The target was the tail terminator from Micrococcaceae.

Target sequence: MSATTDLLEGIARQLHTAGIGVYNPDGVYTPEQVGIVLKVVPASPDRVIVLNVYTPGAADNPDQPLSTTAVQVRTRGRANKPFDTDETLDAVNTLLQGQEQYRYGTVQALAVTRTSSVPLGQDGNKRFEHADNYYVDVELPPTLHRQ

Starting binder sequence: GKSFKPTEGYRFLALNIMENYDGTSTAFFHFERIDEDGDGPPEYVNKVATIPDDELTDESIQELFDEAVRELLQ

A model of the two together, with the target as the first chain:
């Protein structure tokens, strides 16, 4: 079980509990759901939240017990509904932006901040997509050189 | 080989590649704008490109990065 897994699944479950979408990795999503999925954009349902995590290249500060992990929240709406993604991303931002001291399994998230928001246009089925990126400051474990 | 060198006025932070359902992938190149005065909050810029999965190689990723840099400097 990795910190990456804990963070992604933790955020997926957090969004599910808040009613923003449905996280059902072993099941089938209905067309009415906003499906929460990890890493890969699925063909269905129309509305999805796709979560991925990556590490920015200049994230660590050696004088602080912090590390930065980036989480991308990519969403897709219904065909010909250009504002579906706006509604979903607003709900995600309300939940995540400015969150402090939240635990995702083994990961202590000290702070969460949206750093960018990028429209992605339409896919081949006229479904609009949009990605928000969040930086998550993760507490580093104590080392022999910190007190 | 891959080389994501610094660009004038920007620092490259990360590449994120996400697989789409239709046999393509979307590459996100994340940059930070370097502000010489350093007074304001960080400014971040994304450049985005989509490429067929069967064309996704280290060489094609480098070409996408170079194009993203050209777009930044426009």
């Amino acid at each position: 079980m990795s910190a990456t897994t804990d963070l992604l699944e933790g955020i997926a479950r957090q969004l599910h509990t808040a009613g923003i979408g449905v996280y059902n990795p072993d099941g089938v999503y209905t067309p009415e759901q906003v499906g929460i999925v990890l890493k890969v954009v699925p063909a269905s349902p129309d509305r999805v939240i796709v979560l991925n995590v990556y590490t920015p290249g200049a994230a660590d500060n050696p004088d602080q017990p912090l590390s930065t992990t980036a989480v991308q929240v990519r969403t897709r709406g219904r065909a010909n509904k250009p504002f579906d993604t706006d509604e979903t991303l607003d709900a995600v931002n309300t939940l995540l932006q400015g969150q402090e001291q939240y635990r995702y399994g083994t990961v202590q998230a000290l702070a969460v901040t949206r750093t960018s928001s990028v429209p992605l246009g339409q896919d081949g089925n006229k479904r609009f997509e949009h990605a928000d990126n969040y930086y998550v400051d993760v507490e580093l474990p104590p080392t022999l050189h910190r007190q | 080989g891959k080389s994501f060198k610094p660009t004038e006025g920007y620092r490259f932070l990360a590449l994120n590649i996400m697989e789409n359902y239709d046999g393509t992938s979307t590459a996100f190149f994340h940059f930070e704008r370097i502000d010489e005065d350093g007074d304001g909050p960080p400014e971040y810029v994304n450049k985005v490109a989509t490429i067929p999965d069967d064309e996704l190689t280290d060489e094609s990723i480098q070409e996408l990065f170079d194009e993203a840099v050209r777009e930044l400097l426009q």

All structures and binding outcomes described here were computed, not measured.

## Trial 1: E19D

E19D shortened an acidic side chain in the binder's first strand. The starting design had no reliable placement on the target, so E19 had no assignable contacts. Predicted affinity was lower, and the starting design remained the incumbent. The variant could not be placed either, leaving the decline unexplained.

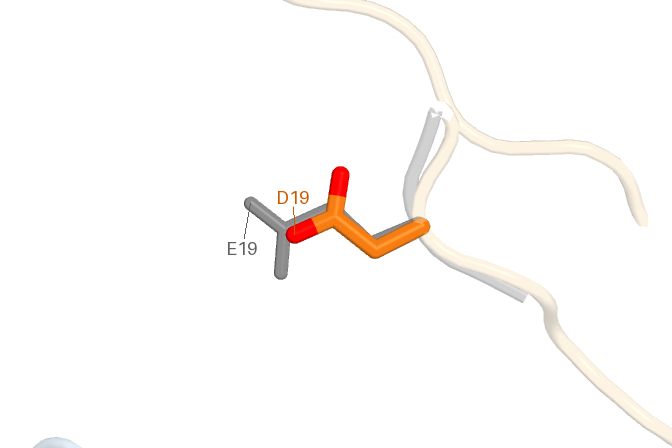
E19D with the old binder overlaid on the new pose, in a scheme of gray for old side chains, orange for new and blue for target residues, none of which is near enough to appear here. The close-ups each come from a single predicted structure, whose polar contacts are dashed; only those that persist from model to model count as bonds in the text.

## Trial 2: L13V

L13V altered another first-strand residue whose contacts were undefined. Computed binding went up, and the variant became the incumbent. It adopted a credible pose, with V13 packed against target P56 and hydrogen-bonded, backbone to backbone, to G57. Valine favors extended conformations and may have steadied the strand for this pairing.

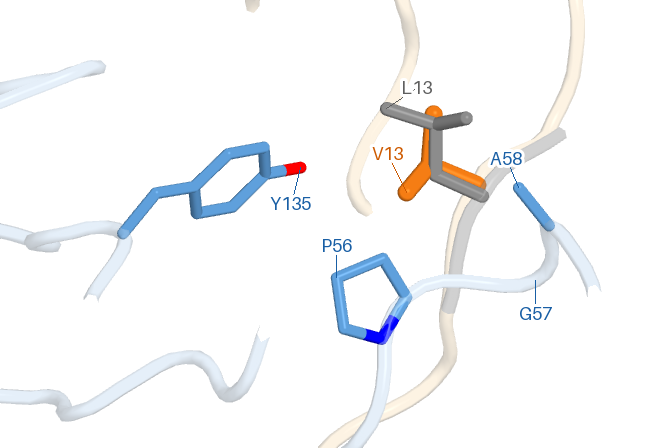
L13V beside target P56, G57, A58 and Y135.

## Trial 3: K5G and N46P

K5G changed a loop residue with no persistent target contact. N46P replaced a third-strand residue that hydrogen-bonded to target S116 and lay against V118.

Predicted affinity was much higher, and both substitutions were carried forward. G5 stayed out of contact, while P46 packed on S116 and V118. Binder N16 lost a hydrogen bond to target N52, and binder F28 lost contact with V118. A rigid, nonpolar ring plausibly suited this surface, although the two substitutions were not separated.

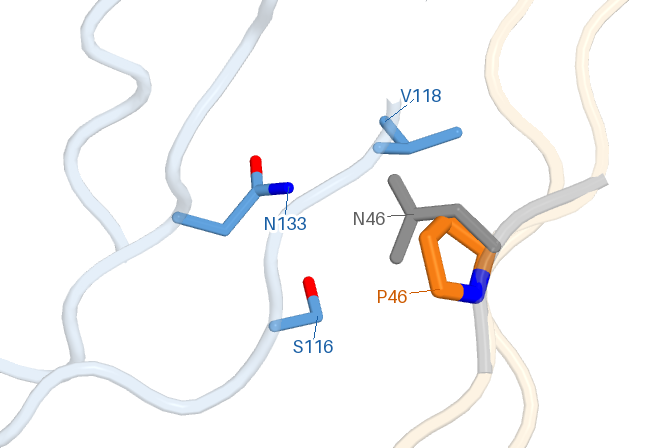
N46P near target S116, V118 and N133.

## Trial 4: M18L, F28Y, P46Q and V48A

These substitutions spanned three binder strands. M18 had rested on target V50 and R74, F28 on Q72, L120 and A131, P46 on S116 and V118, and V48 on V118 and L120.

The modelled interface deteriorated sharply, and the incumbent was retained. No dependable pose remained. Adding polarity and removing bulk around V118 and L120 may have disrupted hydrophobic packing, but no single substitution could be blamed.

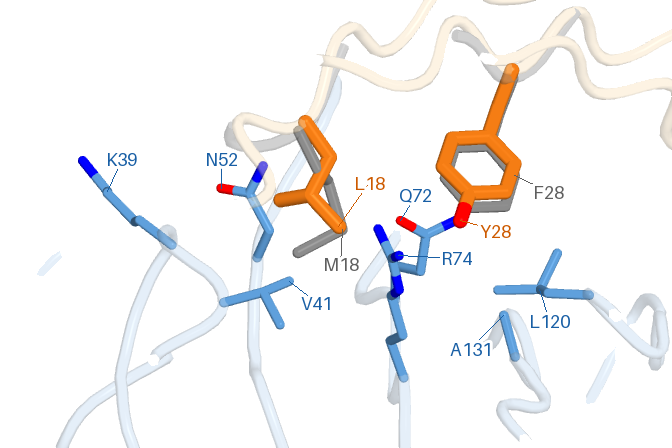
M18L and F28Y overlaid on the earlier pose, near target residues including Q72, R74, L120 and A131.

## Trial 5: E63R

E63R reversed a charge on the binder's helix, at a position with no lasting target contact. Computed binding was essentially unchanged, and the substitution was not kept. R63 also stayed off the target, which probably accounted for the tolerance.

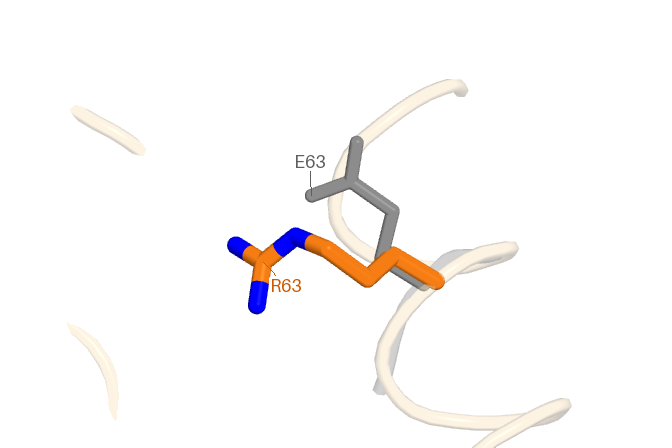
E63R, with no target residue close enough to draw.

## Trial 6: V13T, N16K, E19L and Y21A

These substitutions lay along the binder's first strand and the following loop. V13 had contacted target P56 and G57, while N16 packed on Y54 and hydrogen-bonded to Q72. E19 lay against V40, and both E19 and Y21 made backbone hydrogen bonds with V41. Y21 also packed on V41, P42 and A43 and hydrogen-bonded to D123, N125 and R127.

The combination was computed to be strongly unfavorable and was discarded. The binder no longer had a well-defined position. Removing the tyrosine ring and hydroxyl, which bridged two target loops, was a plausible but unisolated cause.

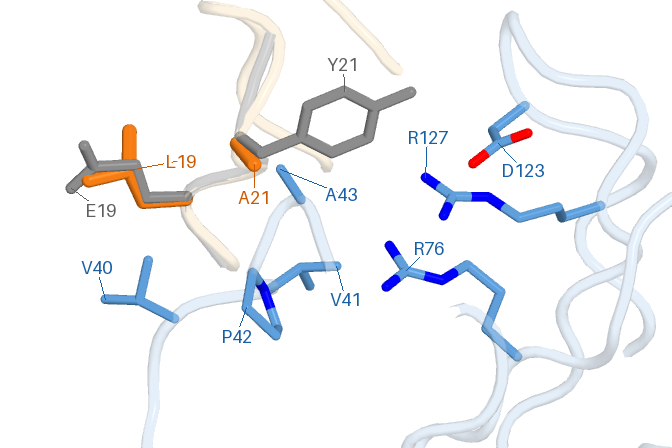
Y21A and E19L overlaid on the earlier pose, with target V40 to A43, R76, D123 and R127.

## Trial 7: M18W and T26W

M18W enlarged a binder residue that packed on target V50 and R74, and T26W enlarged a second-strand residue that only grazed R74. Predicted affinity was much lower, so the incumbent stood.

W18 hydrogen-bonded to the target's K39 backbone and packed on V41, V50, N52, Q72 and R74, while W26 reached L120. However, binder E19 lost its packing on V40, and both E19 and Y21 lost their backbone bonds to V41. The bulky rings appeared to have gained contacts by displacing the binder from that loop.

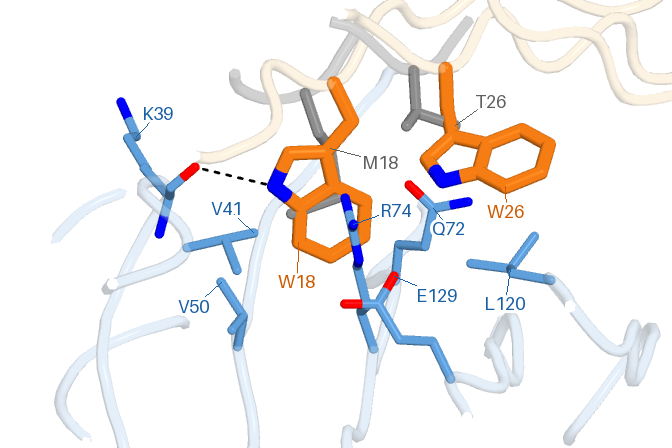
M18W and T26W among target residues including K39, V41, V50, R74 and L120.

## Trial 8: E19A and E32R

E19A truncated the binder residue that lay against target V40 and paired with the V41 backbone. E32R reversed a second-strand charge that had no regular target partner.

Computed binding went down steeply, the model yielded no trustworthy pose, and neither substitution was kept. Alanine can still form backbone hydrogen bonds, so lost V40 packing or altered electrostatics may have been responsible.

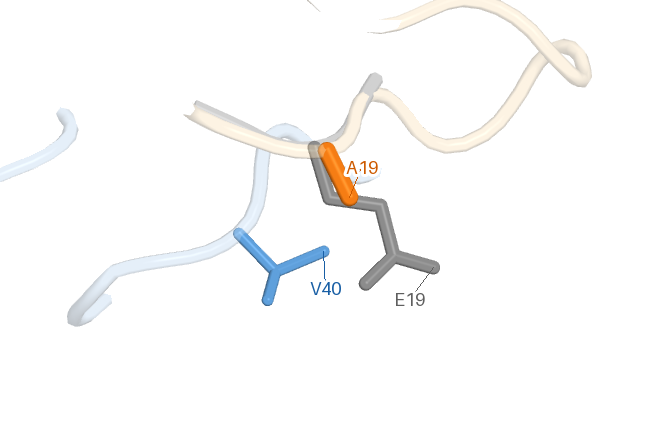
E19A overlaid on the earlier pose beside target V40.

## Trial 9: N16S and I17Q

Before these first-strand substitutions, binder N16 packed on target Y54 and hydrogen-bonded to Q72, while I17 brushed N52. Predicted affinity stayed about level, and the incumbent was retained.

S16 kept the Y54 contact but not the Q72 bond. The backbone of Q17 hydrogen-bonded to N52, and binder M18 gained packing on Q72. These gains may have offset the loss.

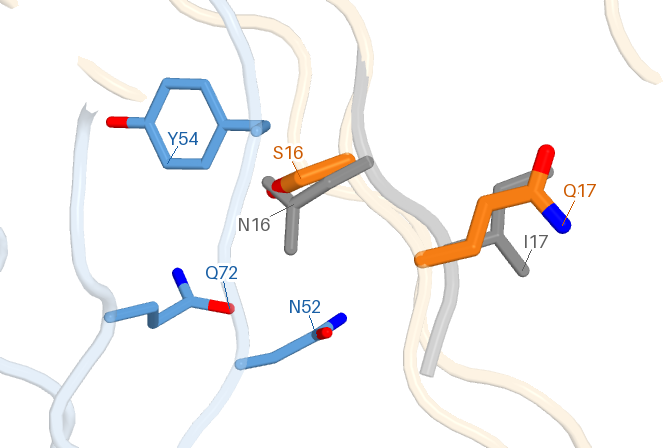
N16S and I17Q with target N52, Y54 and Q72.

## Trial 10: L15Y, I17D, L56I and E59D

Of the binder residues replaced, only I17 touched the target, and only lightly, at N52. L15 in the first strand, L56 in a loop and E59 in the helix made no sustained contact.

The modelled interface improved, and this variant became the incumbent. Y15 and D17 merely skimmed target Y54 and N52, respectively, while I56 and D59 remained out of contact. Binder M18 gained packing on Q72, but it had also done so in trial 9 without net benefit. The contacts therefore did not explain the gain.

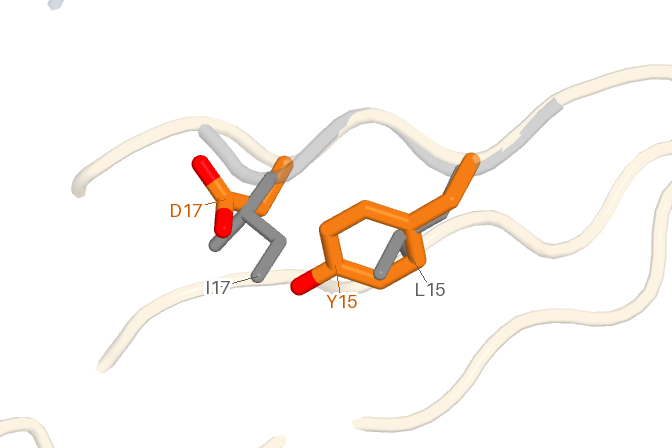
I17D and L15Y, with no target residue within drawing range.

## Trial 11: S25T

S25T added a methyl group to a second-strand binder residue that did not consistently touch the target. The substitution was computed to be neutral and was not adopted. T25 likewise found no partner, consistent with a conservative change outside the interface.

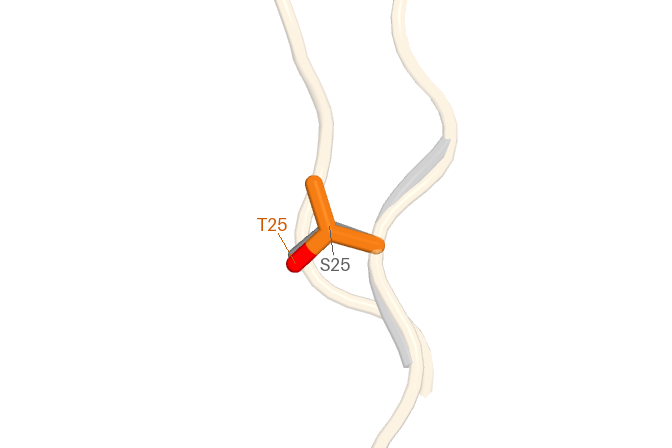
S25T, with no target residue near enough to show.

## Trial 12: A14P

A14P replaced a first-strand binder residue that sat against target Y54. Computed binding went down sharply, and the incumbent was kept. The variant could not be placed reliably. Proline lacks an amide hydrogen and restricts the backbone, so it probably distorted the strand next to the pairing between binder V13 and target G57.

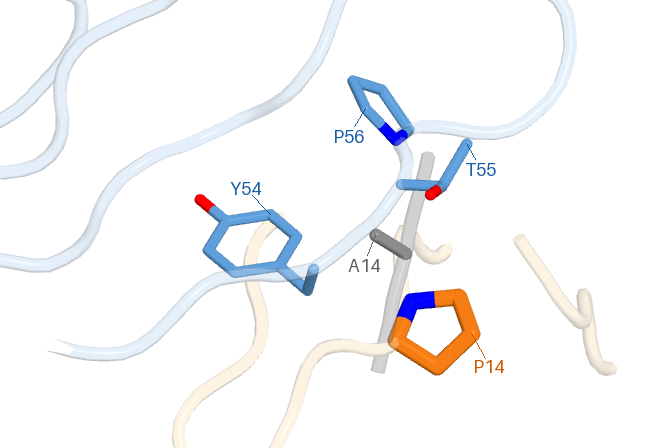
A14P overlaid on the earlier pose beside target Y54, T55 and P56.

## Trial 13: M18W and F28L

Binder M18 now packed on target V41, V50, Q72 and R74, and F28 on Q72, L120 and A131. The pair M18W and F28L was computed to be highly unfavorable and was dropped. No convincing pose emerged. Tryptophan may have crowded its site, as suspected in trial 7, while leucine may have covered less surface than the phenyl ring.

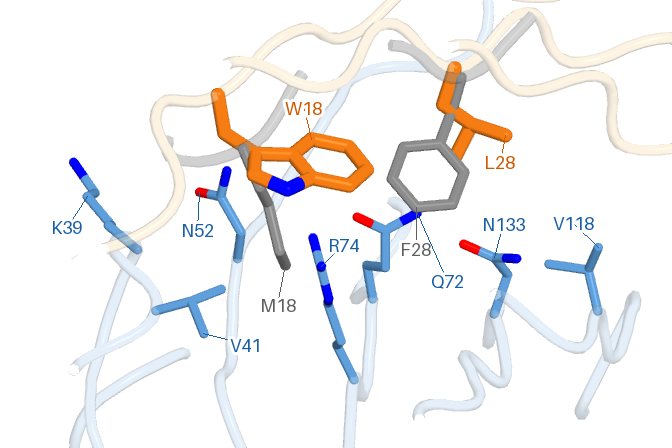
M18W and F28L overlaid on the earlier pose, near target residues including V41, Q72, R74 and V118.

## Trial 14: G40A and P52K

G40A lay in a binder loop and P52K in the third strand, and neither original residue had a stable target contact. Predicted affinity hardly moved, leaving the incumbent in place. Both replacements also stayed clear of the target, the likely reason for the neutral result.

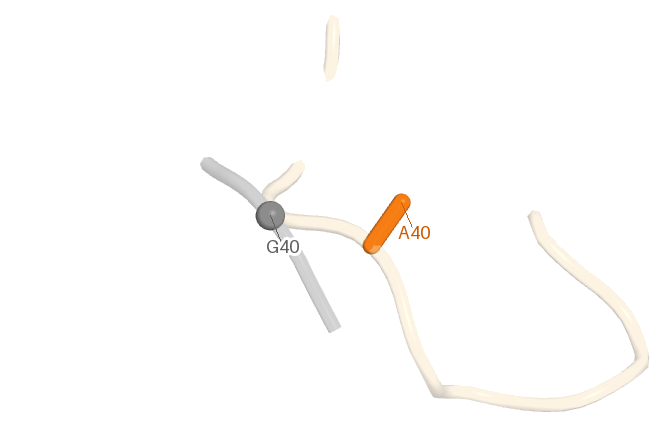
G40A, with no target residue close enough to include.

## Trial 15: P46G

P46G removed the binder ring that rested on target S116 and V118. The modelled interface deteriorated, and proline was retained. G46 made only glancing contact with V118. This single substitution supported a contribution from proline, probably through packing, backbone rigidity or both.

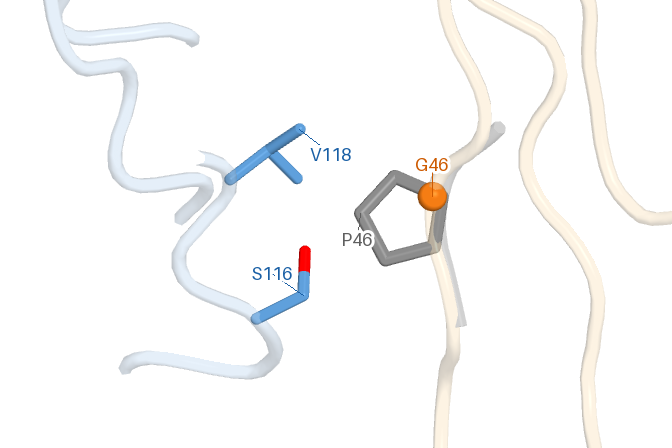
P46G beside target S116 and V118.

## Trial 16: K2L and R70E

K2L near the binder's N-terminus and R70E in its helix replaced basic residues that did not engage the target. Computed binding held about steady, and neither was carried forward. The new residues made no persistent contacts, suggesting that charge at these sites mattered little.

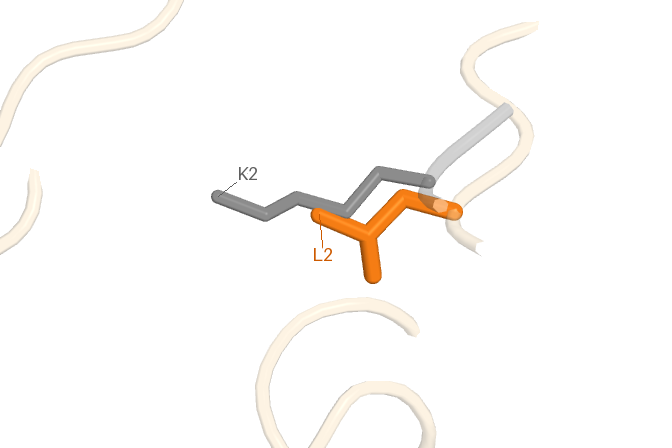
K2L, with no target residue near enough to draw.

## Trial 17: D17E, E19D, N20D and F28L

In the incumbent, D17 grazed target N52, E19 contacted V40 and the V41 backbone, N20 hydrogen-bonded to R74, and F28 packed on Q72, L120 and A131.

Predicted affinity was far lower after these substitutions, and the variant, which lacked a credible pose, was set aside. E19D had been unfavorable alone in trial 1, and F28L had accompanied the decline in trial 13. Either could have contributed, though individual effects were unresolved.

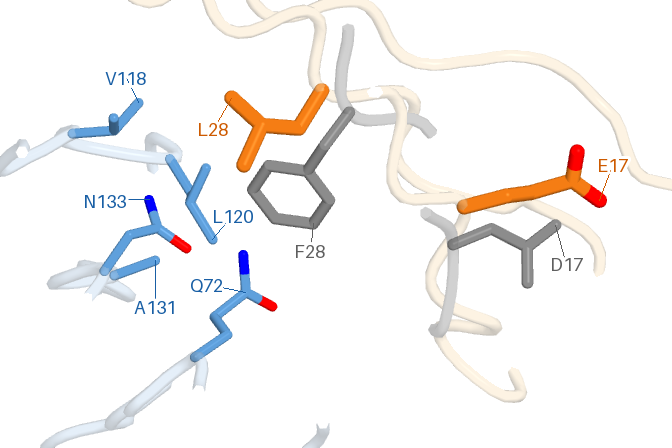
F28L and D17E overlaid on the earlier pose, with target Q72, V118, L120, A131 and N133.

## Final design and target preferences

The best design came from trial 10 and carried K5G, L13V, L15Y, I17D, N46P, L56I and E59D. Its predicted affinity was much higher than that of the starting design, and its interface was modelled with confidence.

Final binder sequence: GKSFGPTEGYRFVAYNDMENYDGTSTAFFHFERIDEDGDGPPEYVPKVATIPDDEITDDSIQELFDEAVRELLQ

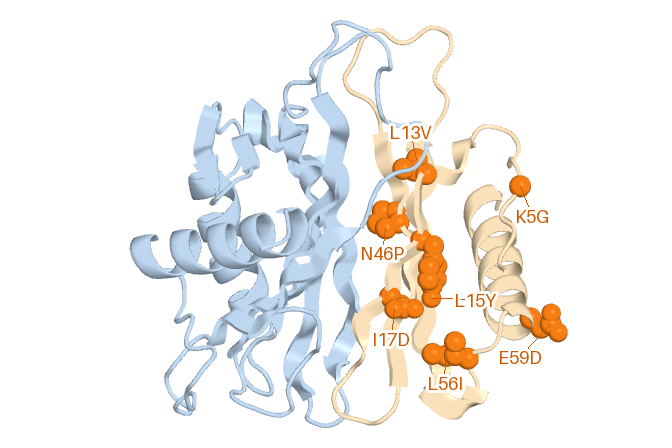
The final complex, with the target in pale blue, the binder in pale orange and side chains that differ from the start as orange spheres.

The predictions favored a first binder strand held by backbone hydrogen bonds, from V13 to target G57 and from E19 and the adjoining loop's Y21 to target V41. Single substitutions supported valine over leucine at position 13, alanine over proline at 14, glutamate over aspartate at 19 and proline over glycine at 46.

Other preferences were inferred from contacts and combined substitutions. The target's patch around V118, L120 and A131 suited nonpolar side chains, supplied by binder F28, P46 and V48. Flexible M18 fitted among target V41, V50, Q72 and R74, and Y21 offered a ring to P42 and A43 while hydrogen-bonding to D123, N125 and R127. Small polar N20 and T26 hydrogen-bonded to target R74. Binder A14, N16 and H30 lay against target Y54, and binder Y44, which was never varied, covered T115 and Y135.

The predictions disfavored proline at position 14, along with combinations that put tryptophan at 18, truncated E19 or Y21, or replaced F28. Substitutions confined to residues away from the target generally left computed binding unchanged.